# Worked Trials in Binder Design Against Translation Initiation Factor IF-1

How can a small helical protein hold a surface that is greasy in one place, charged in another and aromatic in a third? The target is translation initiation factor IF-1 from Verrucomicrobiota, one of the bacterial proteins that help start protein synthesis on the small ribosomal subunit. Its site offers the hydrophobic side chains Phe8, Leu10 and Met63, the aromatic ring of Tyr61, the negative charge of Glu6, and the polar Asn29 and His31.

Structures and outcomes here are all computed, not measured: every verdict on binding is a prediction that rests on a modelled interface.

Target sequence: MRGVTENFALDARLTAVLNNTAFRAELANGHAFTAFAGRDDEPRAAGLVPGARVRVEMSPYDMSRGRILFEEKAKT

Starting binder: SKEEIRELFEELRKAAAKMKEYADKEDFEKFREAFREYRKIARKYLRALAEADDLSEKEKKEFLNMIVDLAVVVFFYIKKVEKKLNQ

The binder is an 87-residue minibinder that meets the target with helices 2 and 3. On helix 2, Phe35 and Arg39 lie against target Tyr61, while Arg43 and Leu46 reach target Glu6. On helix 3, Leu64, Ile67, Val68 and Ala71 cover the greasy patch, Asp69 hydrogen-bonds to target Asn29, Val72 meets target His31, and Phe75 sits among target Asp62, Met63 and Ser64. Each trial changes the best design so far.

## Trial 1: p.Ala42Leu/p.Ala71His

Ala42, on helix 2, makes only slight contact with target Tyr61. Ala71, on helix 3, nestles against target Phe8 and Met63. What happens when both small side chains become larger, one greasy and one polar?

Prediction: the variant is a poorer predicted binder, and the starting design stays the best design so far. The model places neither new side chain with confidence, so there are no contacts to read. One inference is that the added bulk is hard to fit, but the pair cannot show at which position.

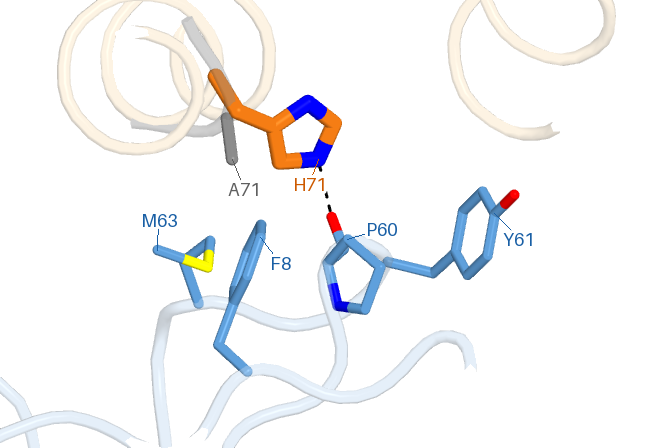
Close-up of p.Ala71His, with the old side chain in gray, the new one in orange and target residues Phe8, Pro60, Tyr61 and Met63 in blue. Here and below, any dashes link polar atoms that lie close in one sampled model; the discussion ignores those that don't recur across predictions.

## Trial 2: p.Tyr38Leu/p.Arg39Ile

These neighbors sit on helix 2. Tyr38 has no steady contact with the target in this design, while Arg39 lies against target Tyr61. Can two aliphatic side chains replace an aromatic and a cation?

Prediction: predicted affinity is much lower, and the substitutions are dropped. Neither Leu38 nor Ile39 settles into a reliable position. The pair gives up an aromatic ring and a positive charge near target Tyr61, which may be the cause, though the two losses cannot be separated.

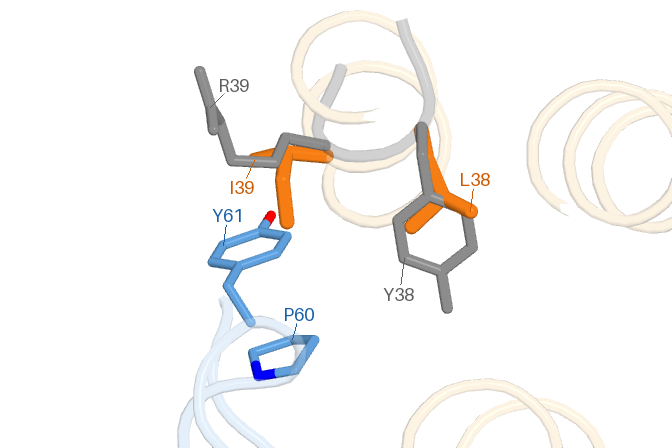
Close-up of p.Tyr38Leu and p.Arg39Ile, laid onto the earlier design's pose, with target residues Pro60 and Tyr61.

## Trial 3: p.Asp69Leu

Asp69, on helix 3, hydrogen-bonds to target Asn29. Does a greasy side chain of similar size serve as well?

Prediction: this is a poorer predicted binder, so Asp69 stays. Leu69 still rests against target Asn29, but the hydrogen bond is gone. The likely reason is polarity: leucine's side chain cannot hydrogen-bond to the polar asparagine.

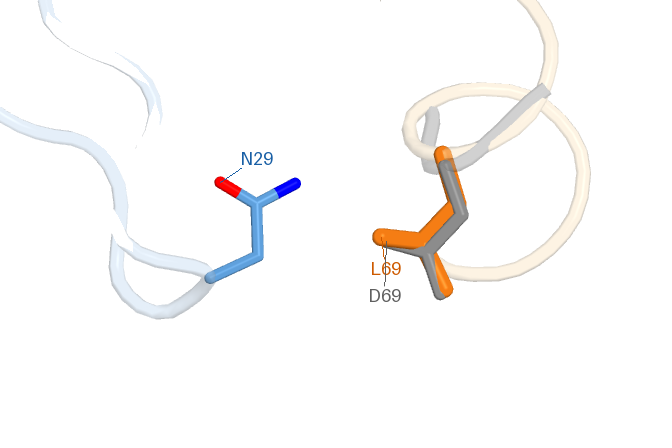
Close-up of p.Asp69Leu beside target residue Asn29.

## Trial 4: p.Asp69Asn

The same position now receives a side chain that is polar but uncharged. Does the hydrogen bond to target Asn29 need the negative charge of Asp69?

Prediction: predicted affinity is essentially unchanged, and the best design so far keeps its aspartate. Asn69 also hydrogen-bonds to target Asn29. Read with the leucine result, this suggests that hydrogen-bonding ability matters here more than charge.

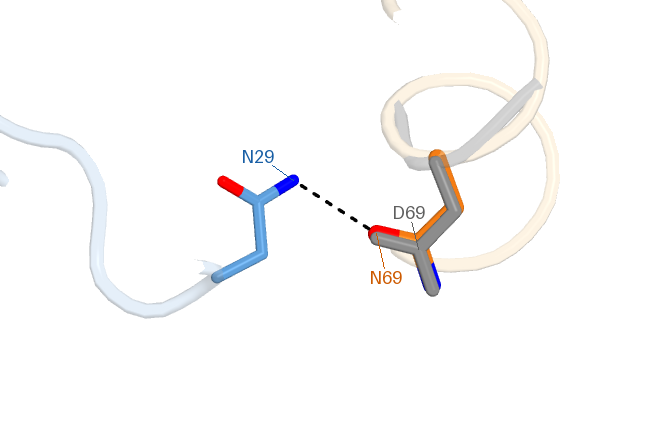
Close-up of p.Asp69Asn beside target residue Asn29.

## Trial 5: p.Arg47Glu/p.Leu64Arg

Arg47, on helix 2, only grazes target Val4. Leu64, on helix 3, packs against target Leu10. What follows from reversing the charge at the first and adding a charge at the second?

Prediction: the double variant is a poorer predicted binder and is not carried forward. Neither new side chain has a dependable modelled position. A charged arginine is a poor chemical match for target Leu10, which may explain part of the loss; the share due to Glu47 is unknown.

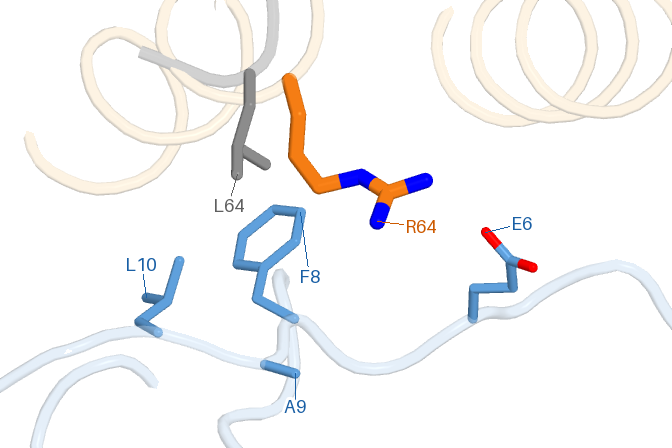
Close-up of p.Leu64Arg with target residues Glu6, Phe8, Ala9 and Leu10.

## Trial 6: p.Arg43Met/p.Leu64Glu

Arg43, on helix 2, lies against target Glu6, and Leu64 again covers target Leu10. Can methionine and glutamate take over these places?

Prediction: predicted affinity is lower, and both original residues remain. Met43 still touches target Glu6, Glu64 still touches target Leu10, and binder Lys61 even gains a salt bridge with target Asp11. Contacts alone therefore do not account for the drop. A plausible reason is mismatch, with a positive charge lost beside Glu6 and a negative one set against a leucine.

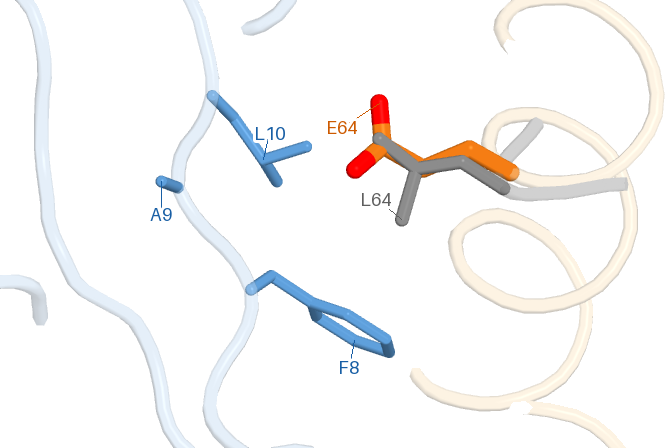
Close-up of p.Leu64Glu with target residues Phe8, Ala9 and Leu10.

## Trial 7: p.Leu46Val/p.Val68Gln

Leu46, on helix 2, packs against target Glu6 and Phe8. Val68, on helix 3, covers target Phe8 and Leu10. Does the patch tolerate a shorter side chain at one position and a polar one at the other?

Prediction: the result is a poorer predicted binder, and the best design so far is unchanged. The modelled positions of Val46 and Gln68 are both uncertain. Less greasy surface facing target Phe8 is a reasonable inference, but neither substitution can be blamed alone.

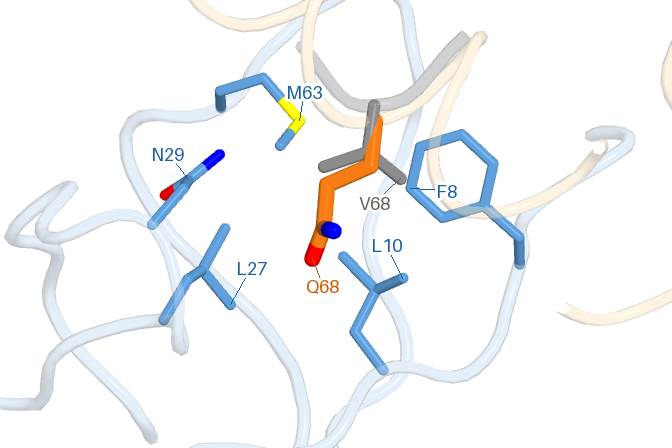
Close-up of p.Val68Gln with target residues Phe8, Leu10, Leu27, Asn29 and Met63.

## Trial 8: p.Tyr38Phe/p.Ala71Phe

Tyr38 still lacks a steady target contact, and Ala71 sits against target Phe8 and Met63. Would removing a hydroxyl from the first and adding a large ring at the second enrich the greasy patch?

Prediction: predicted affinity falls a long way, and neither substitution is kept. The model is unsure where either phenylalanine goes. Phe71 is far larger than alanine and may not fit between the two chains, although Phe38 could also contribute.

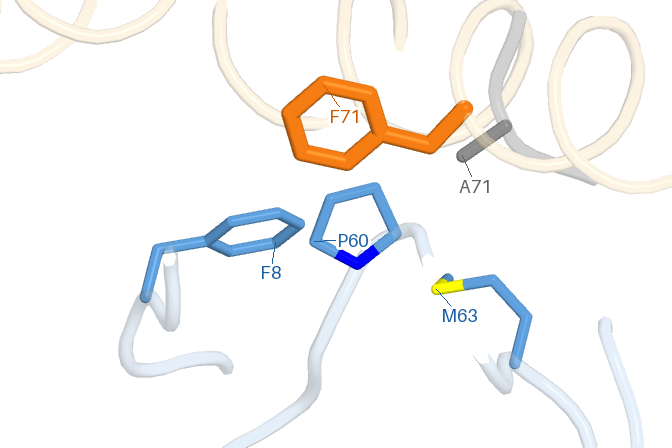
Close-up of p.Ala71Phe with target residues Phe8, Pro60 and Met63.

## Trial 9: p.Leu64Val

Leu64 packs against target Leu10. Is a slightly smaller aliphatic side chain enough?

Prediction: valine makes a poorer predicted binder, so leucine stays. Val64 makes only marginal contact with target Leu10. As both side chains are greasy, the smaller size of valine is the likely reason.

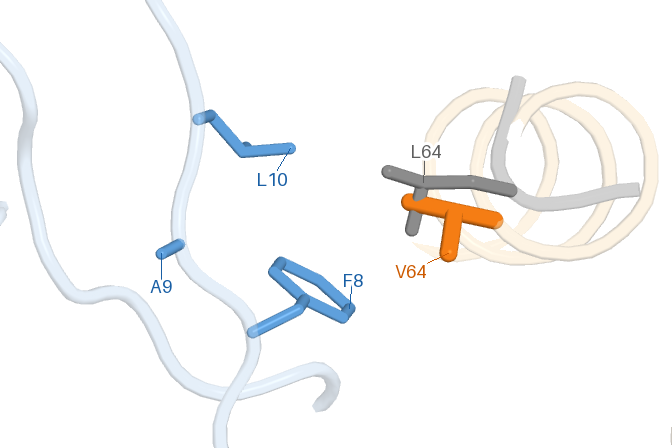
Close-up of p.Leu64Val with target residues Phe8, Ala9 and Leu10.

## Trial 10: p.Arg39Lys/p.Ala42His

Arg39 lies against target Tyr61, and Ala42 scarcely meets that same residue. What if one cation replaces another while the small alanine becomes a histidine?

Prediction: predicted affinity is far higher, and both substitutions enter the best design so far. Lys39 keeps the contact with target Tyr61. His42 hydrogen-bonds to the backbone of target Glu6 and packs against Glu6, Phe8 and Pro60, while binder Phe75 now also touches target Tyr61. The new contacts suggest that His42 matters, being both polar and larger than alanine, but the pair was not split.

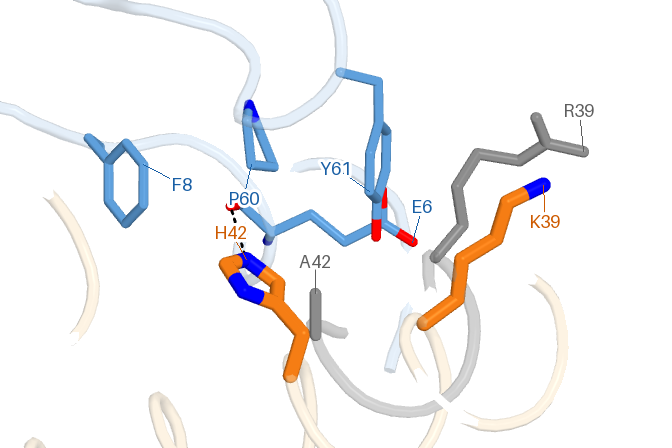
Close-up of p.Arg39Lys and p.Ala42His with target residues Glu6, Phe8, Pro60 and Tyr61.

## Trial 11: p.Phe35His/p.Tyr38His

In the updated design, Phe35 and Tyr38 on helix 2 both pack against target Tyr61. Can histidine, also aromatic, stand in for both?

Prediction: the variant is a far poorer predicted binder, and the two original rings stay. His35 keeps only a faint contact with target Tyr61, and His38 has no steady one. Histidine's ring is smaller and more polar, which probably weakens the packing.

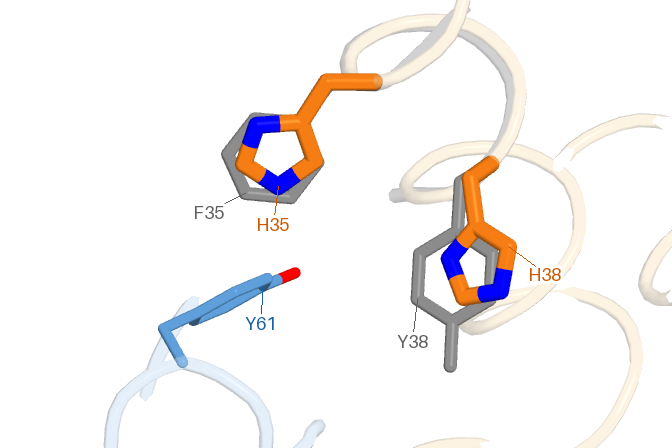
Close-up of p.Phe35His and p.Tyr38His with target residue Tyr61.

## Trial 12: p.Phe35Tyr/p.Arg43Ile

Phe35 packs against target Tyr61, and Arg43 both packs against target Glu6 and forms a salt bridge with it. What do an added hydroxyl and a lost charge do together?

Prediction: predicted affinity is much lower, and the substitutions are set aside. Neither replacement is confidently placed. Isoleucine cannot form a salt bridge with Glu6, a likely part of the loss, while the effect of Tyr35 stays unresolved.

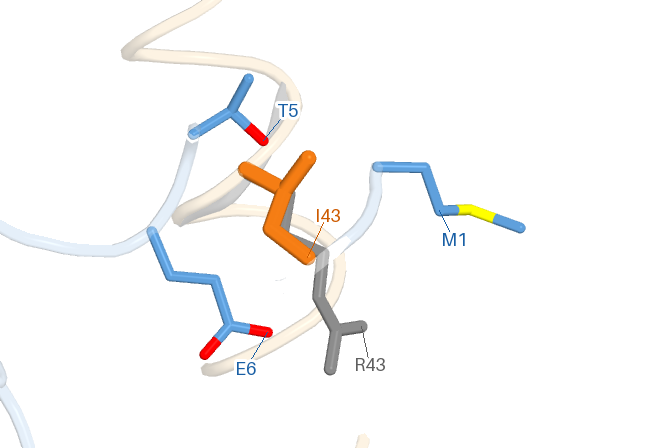
Close-up of p.Arg43Ile, laid onto the earlier design's pose, with target residues Met1, Thr5 and Glu6.

## Trial 13: p.Phe75Leu

Phe75, on helix 3, packs against target Tyr61, Asp62, Met63 and Ser64. Is its ring needed, or will any greasy side chain do?

Prediction: leucine gives a far poorer predicted binder, and Phe75 is retained. Leu75 has no trustworthy position in the model. Leucine is greasy too, so the inference points to the lost size and aromaticity of the ring.

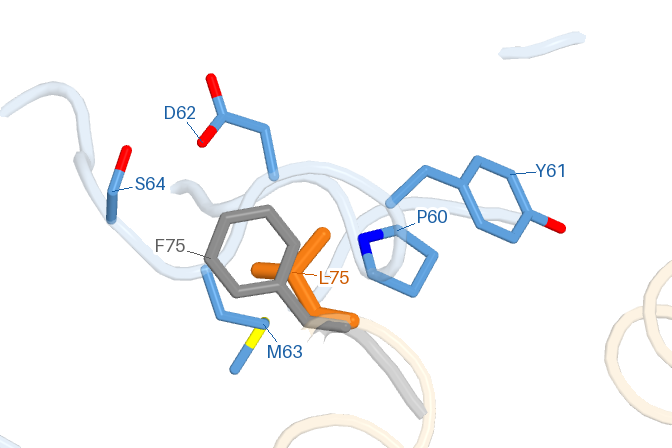
Close-up of p.Phe75Leu, laid onto the earlier design's pose, with target residues Pro60, Tyr61, Asp62, Met63 and Ser64.

## Trial 14: p.Val72Ile/p.Phe75Trp

Val72 packs against target His31, one helical turn before Phe75 and its cluster of loop contacts. What happens when both side chains grow but keep their character?

Prediction: this is a better predicted binder, and both substitutions are carried forward. Ile72 holds target His31 and adds Met63. Trp75 gives up Tyr61 but gains His31, while keeping Asp62, Met63 and Ser64. Larger greasy surfaces probably help, though the credit is shared.

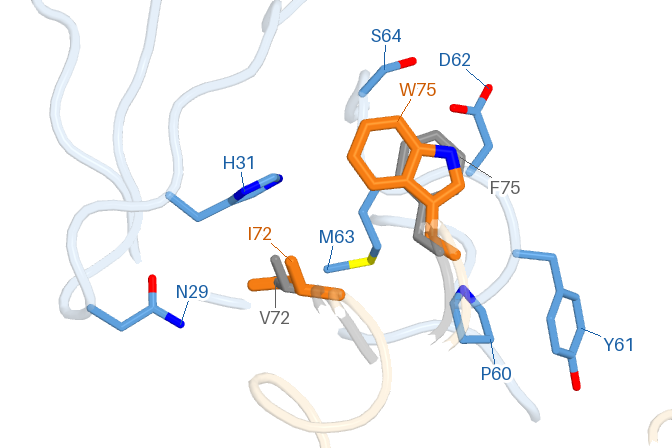
Close-up of p.Val72Ile and p.Phe75Trp with target residues Asn29, His31, Pro60, Tyr61, Asp62, Met63 and Ser64.

## Trial 15: p.Tyr38Phe/p.Ala71Pro

Tyr38 packs against target Tyr61, and Ala71 against target Phe8 and Pro60. Can the middle of helix 3 accept a proline while Tyr38 loses its hydroxyl?

Prediction: predicted affinity drops sharply, and the best design so far stands. Both new residues lack a confident position. Proline commonly disrupts helices, a likely contributor here, but Phe38 changes at the same time.

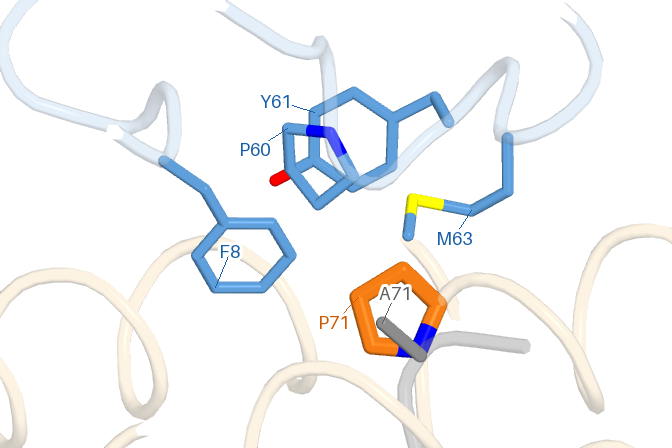
Close-up of p.Ala71Pro, laid onto the earlier design's pose, with target residues Phe8, Pro60, Tyr61 and Met63.

## Trial 16: p.Leu46Met

Leu46 packs against target Glu6 and Phe8. Does a longer, more flexible greasy side chain change anything?

Prediction: the methionine variant is a better predicted binder and becomes the best design so far. Met46 touches the same two target residues, so the contact list does not explain the gain. Its flexibility may allow a closer fit.

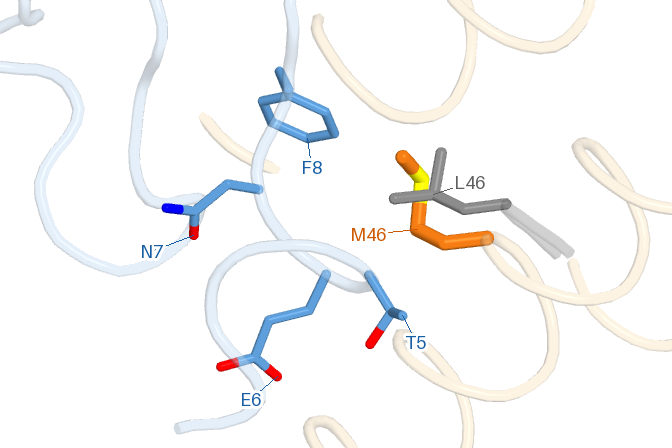
Close-up of p.Leu46Met with target residues Thr5, Glu6, Asn7 and Phe8.

## Trial 17: p.Tyr38Phe

Tyr38 packs against target Tyr61. With no other substitution present, how much does its hydroxyl matter?

Prediction: predicted affinity is far lower, and tyrosine stays. Phe38 loses steady contact with target Tyr61. The hydroxyl is the only group removed, so it evidently matters to the model, but the contacts do not show how.

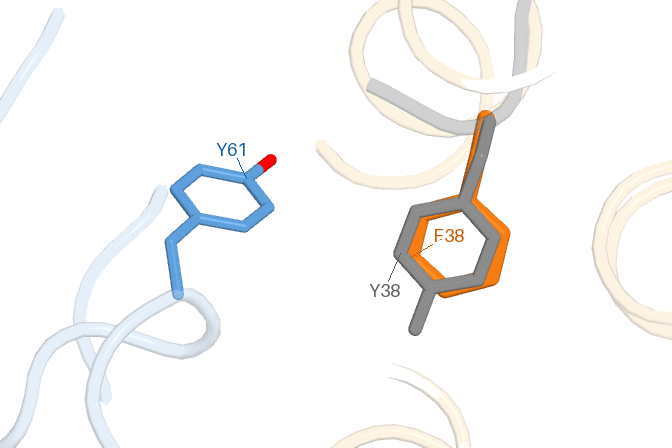
Close-up of p.Tyr38Phe with target residue Tyr61.

## Trial 18: p.Lys39Arg/p.Met46His

Lys39 packs against target Tyr61, and Met46 against target Glu6 and Phe8. What if arginine returns and the methionine becomes a histidine?

Prediction: the pair is a far poorer predicted binder and is rejected. Arg39 still meets target Tyr61, but His46 keeps only Phe8, and His42 loses both its hydrogen bond to the Glu6 backbone and its packing on Glu6. A more polar side chain at 46 may suit this spot less well, though the arginine is not cleared.

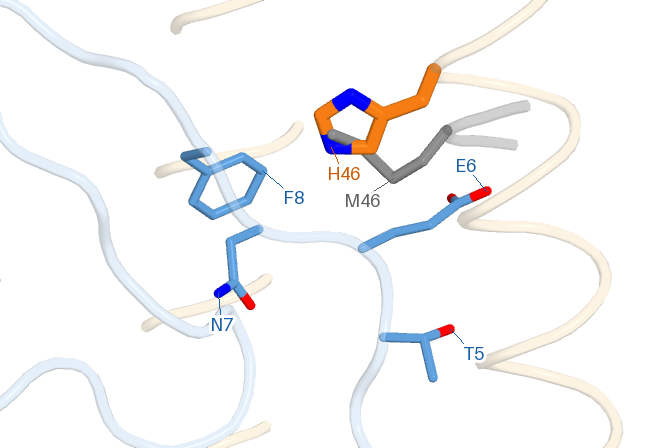
Close-up of p.Met46His with target residues Thr5, Glu6, Asn7 and Phe8.

## The final design and what this target wants

The overall best is the design from trial 16, carrying p.Arg39Lys/p.Ala42His/p.Leu46Met/p.Val72Ile/p.Phe75Trp. Its predicted affinity is far higher than that of the start.

Final binder: SKEEIRELFEELRKAAAKMKEYADKEDFEKFREAFREYKKIHRKYMRALAEADDLSEKEKKEFLNMIVDLAIVVWFYIKKVEKKLNQ

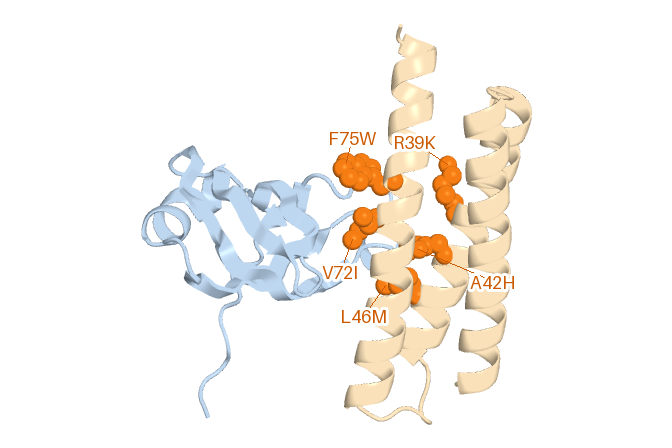
The whole final complex, with the target in pale blue, the binder in pale orange and the side chains that differ from the start as orange spheres.

The predictions favor an aromatic face on helix 2 against target Tyr61. Tyr38 should remain tyrosine, since phenylalanine alone costs a great deal; Phe35 also looks worth keeping, although it was changed only in pairs. A cation suits position 39, with no clear verdict between lysine and arginine.

Near target Glu6, they favor histidine at 42, a positive charge at 43 and methionine at 46. Only the methionine was tested by itself.

On helix 3, position 64 wants leucine: valine alone is worse, and both charged replacements sit in losing pairs. Position 69 needs a side chain that can hydrogen-bond to target Asn29, whether aspartate or asparagine. Position 71 is best left as alanine, because histidine, phenylalanine and proline all appear in losing pairs. Position 75 calls for a large aromatic, with tryptophan favored alongside isoleucine at 72.

The things to avoid are charge against target Leu10, loss of positive charge beside Glu6, and shrinking the side chains that cover the greasy patch.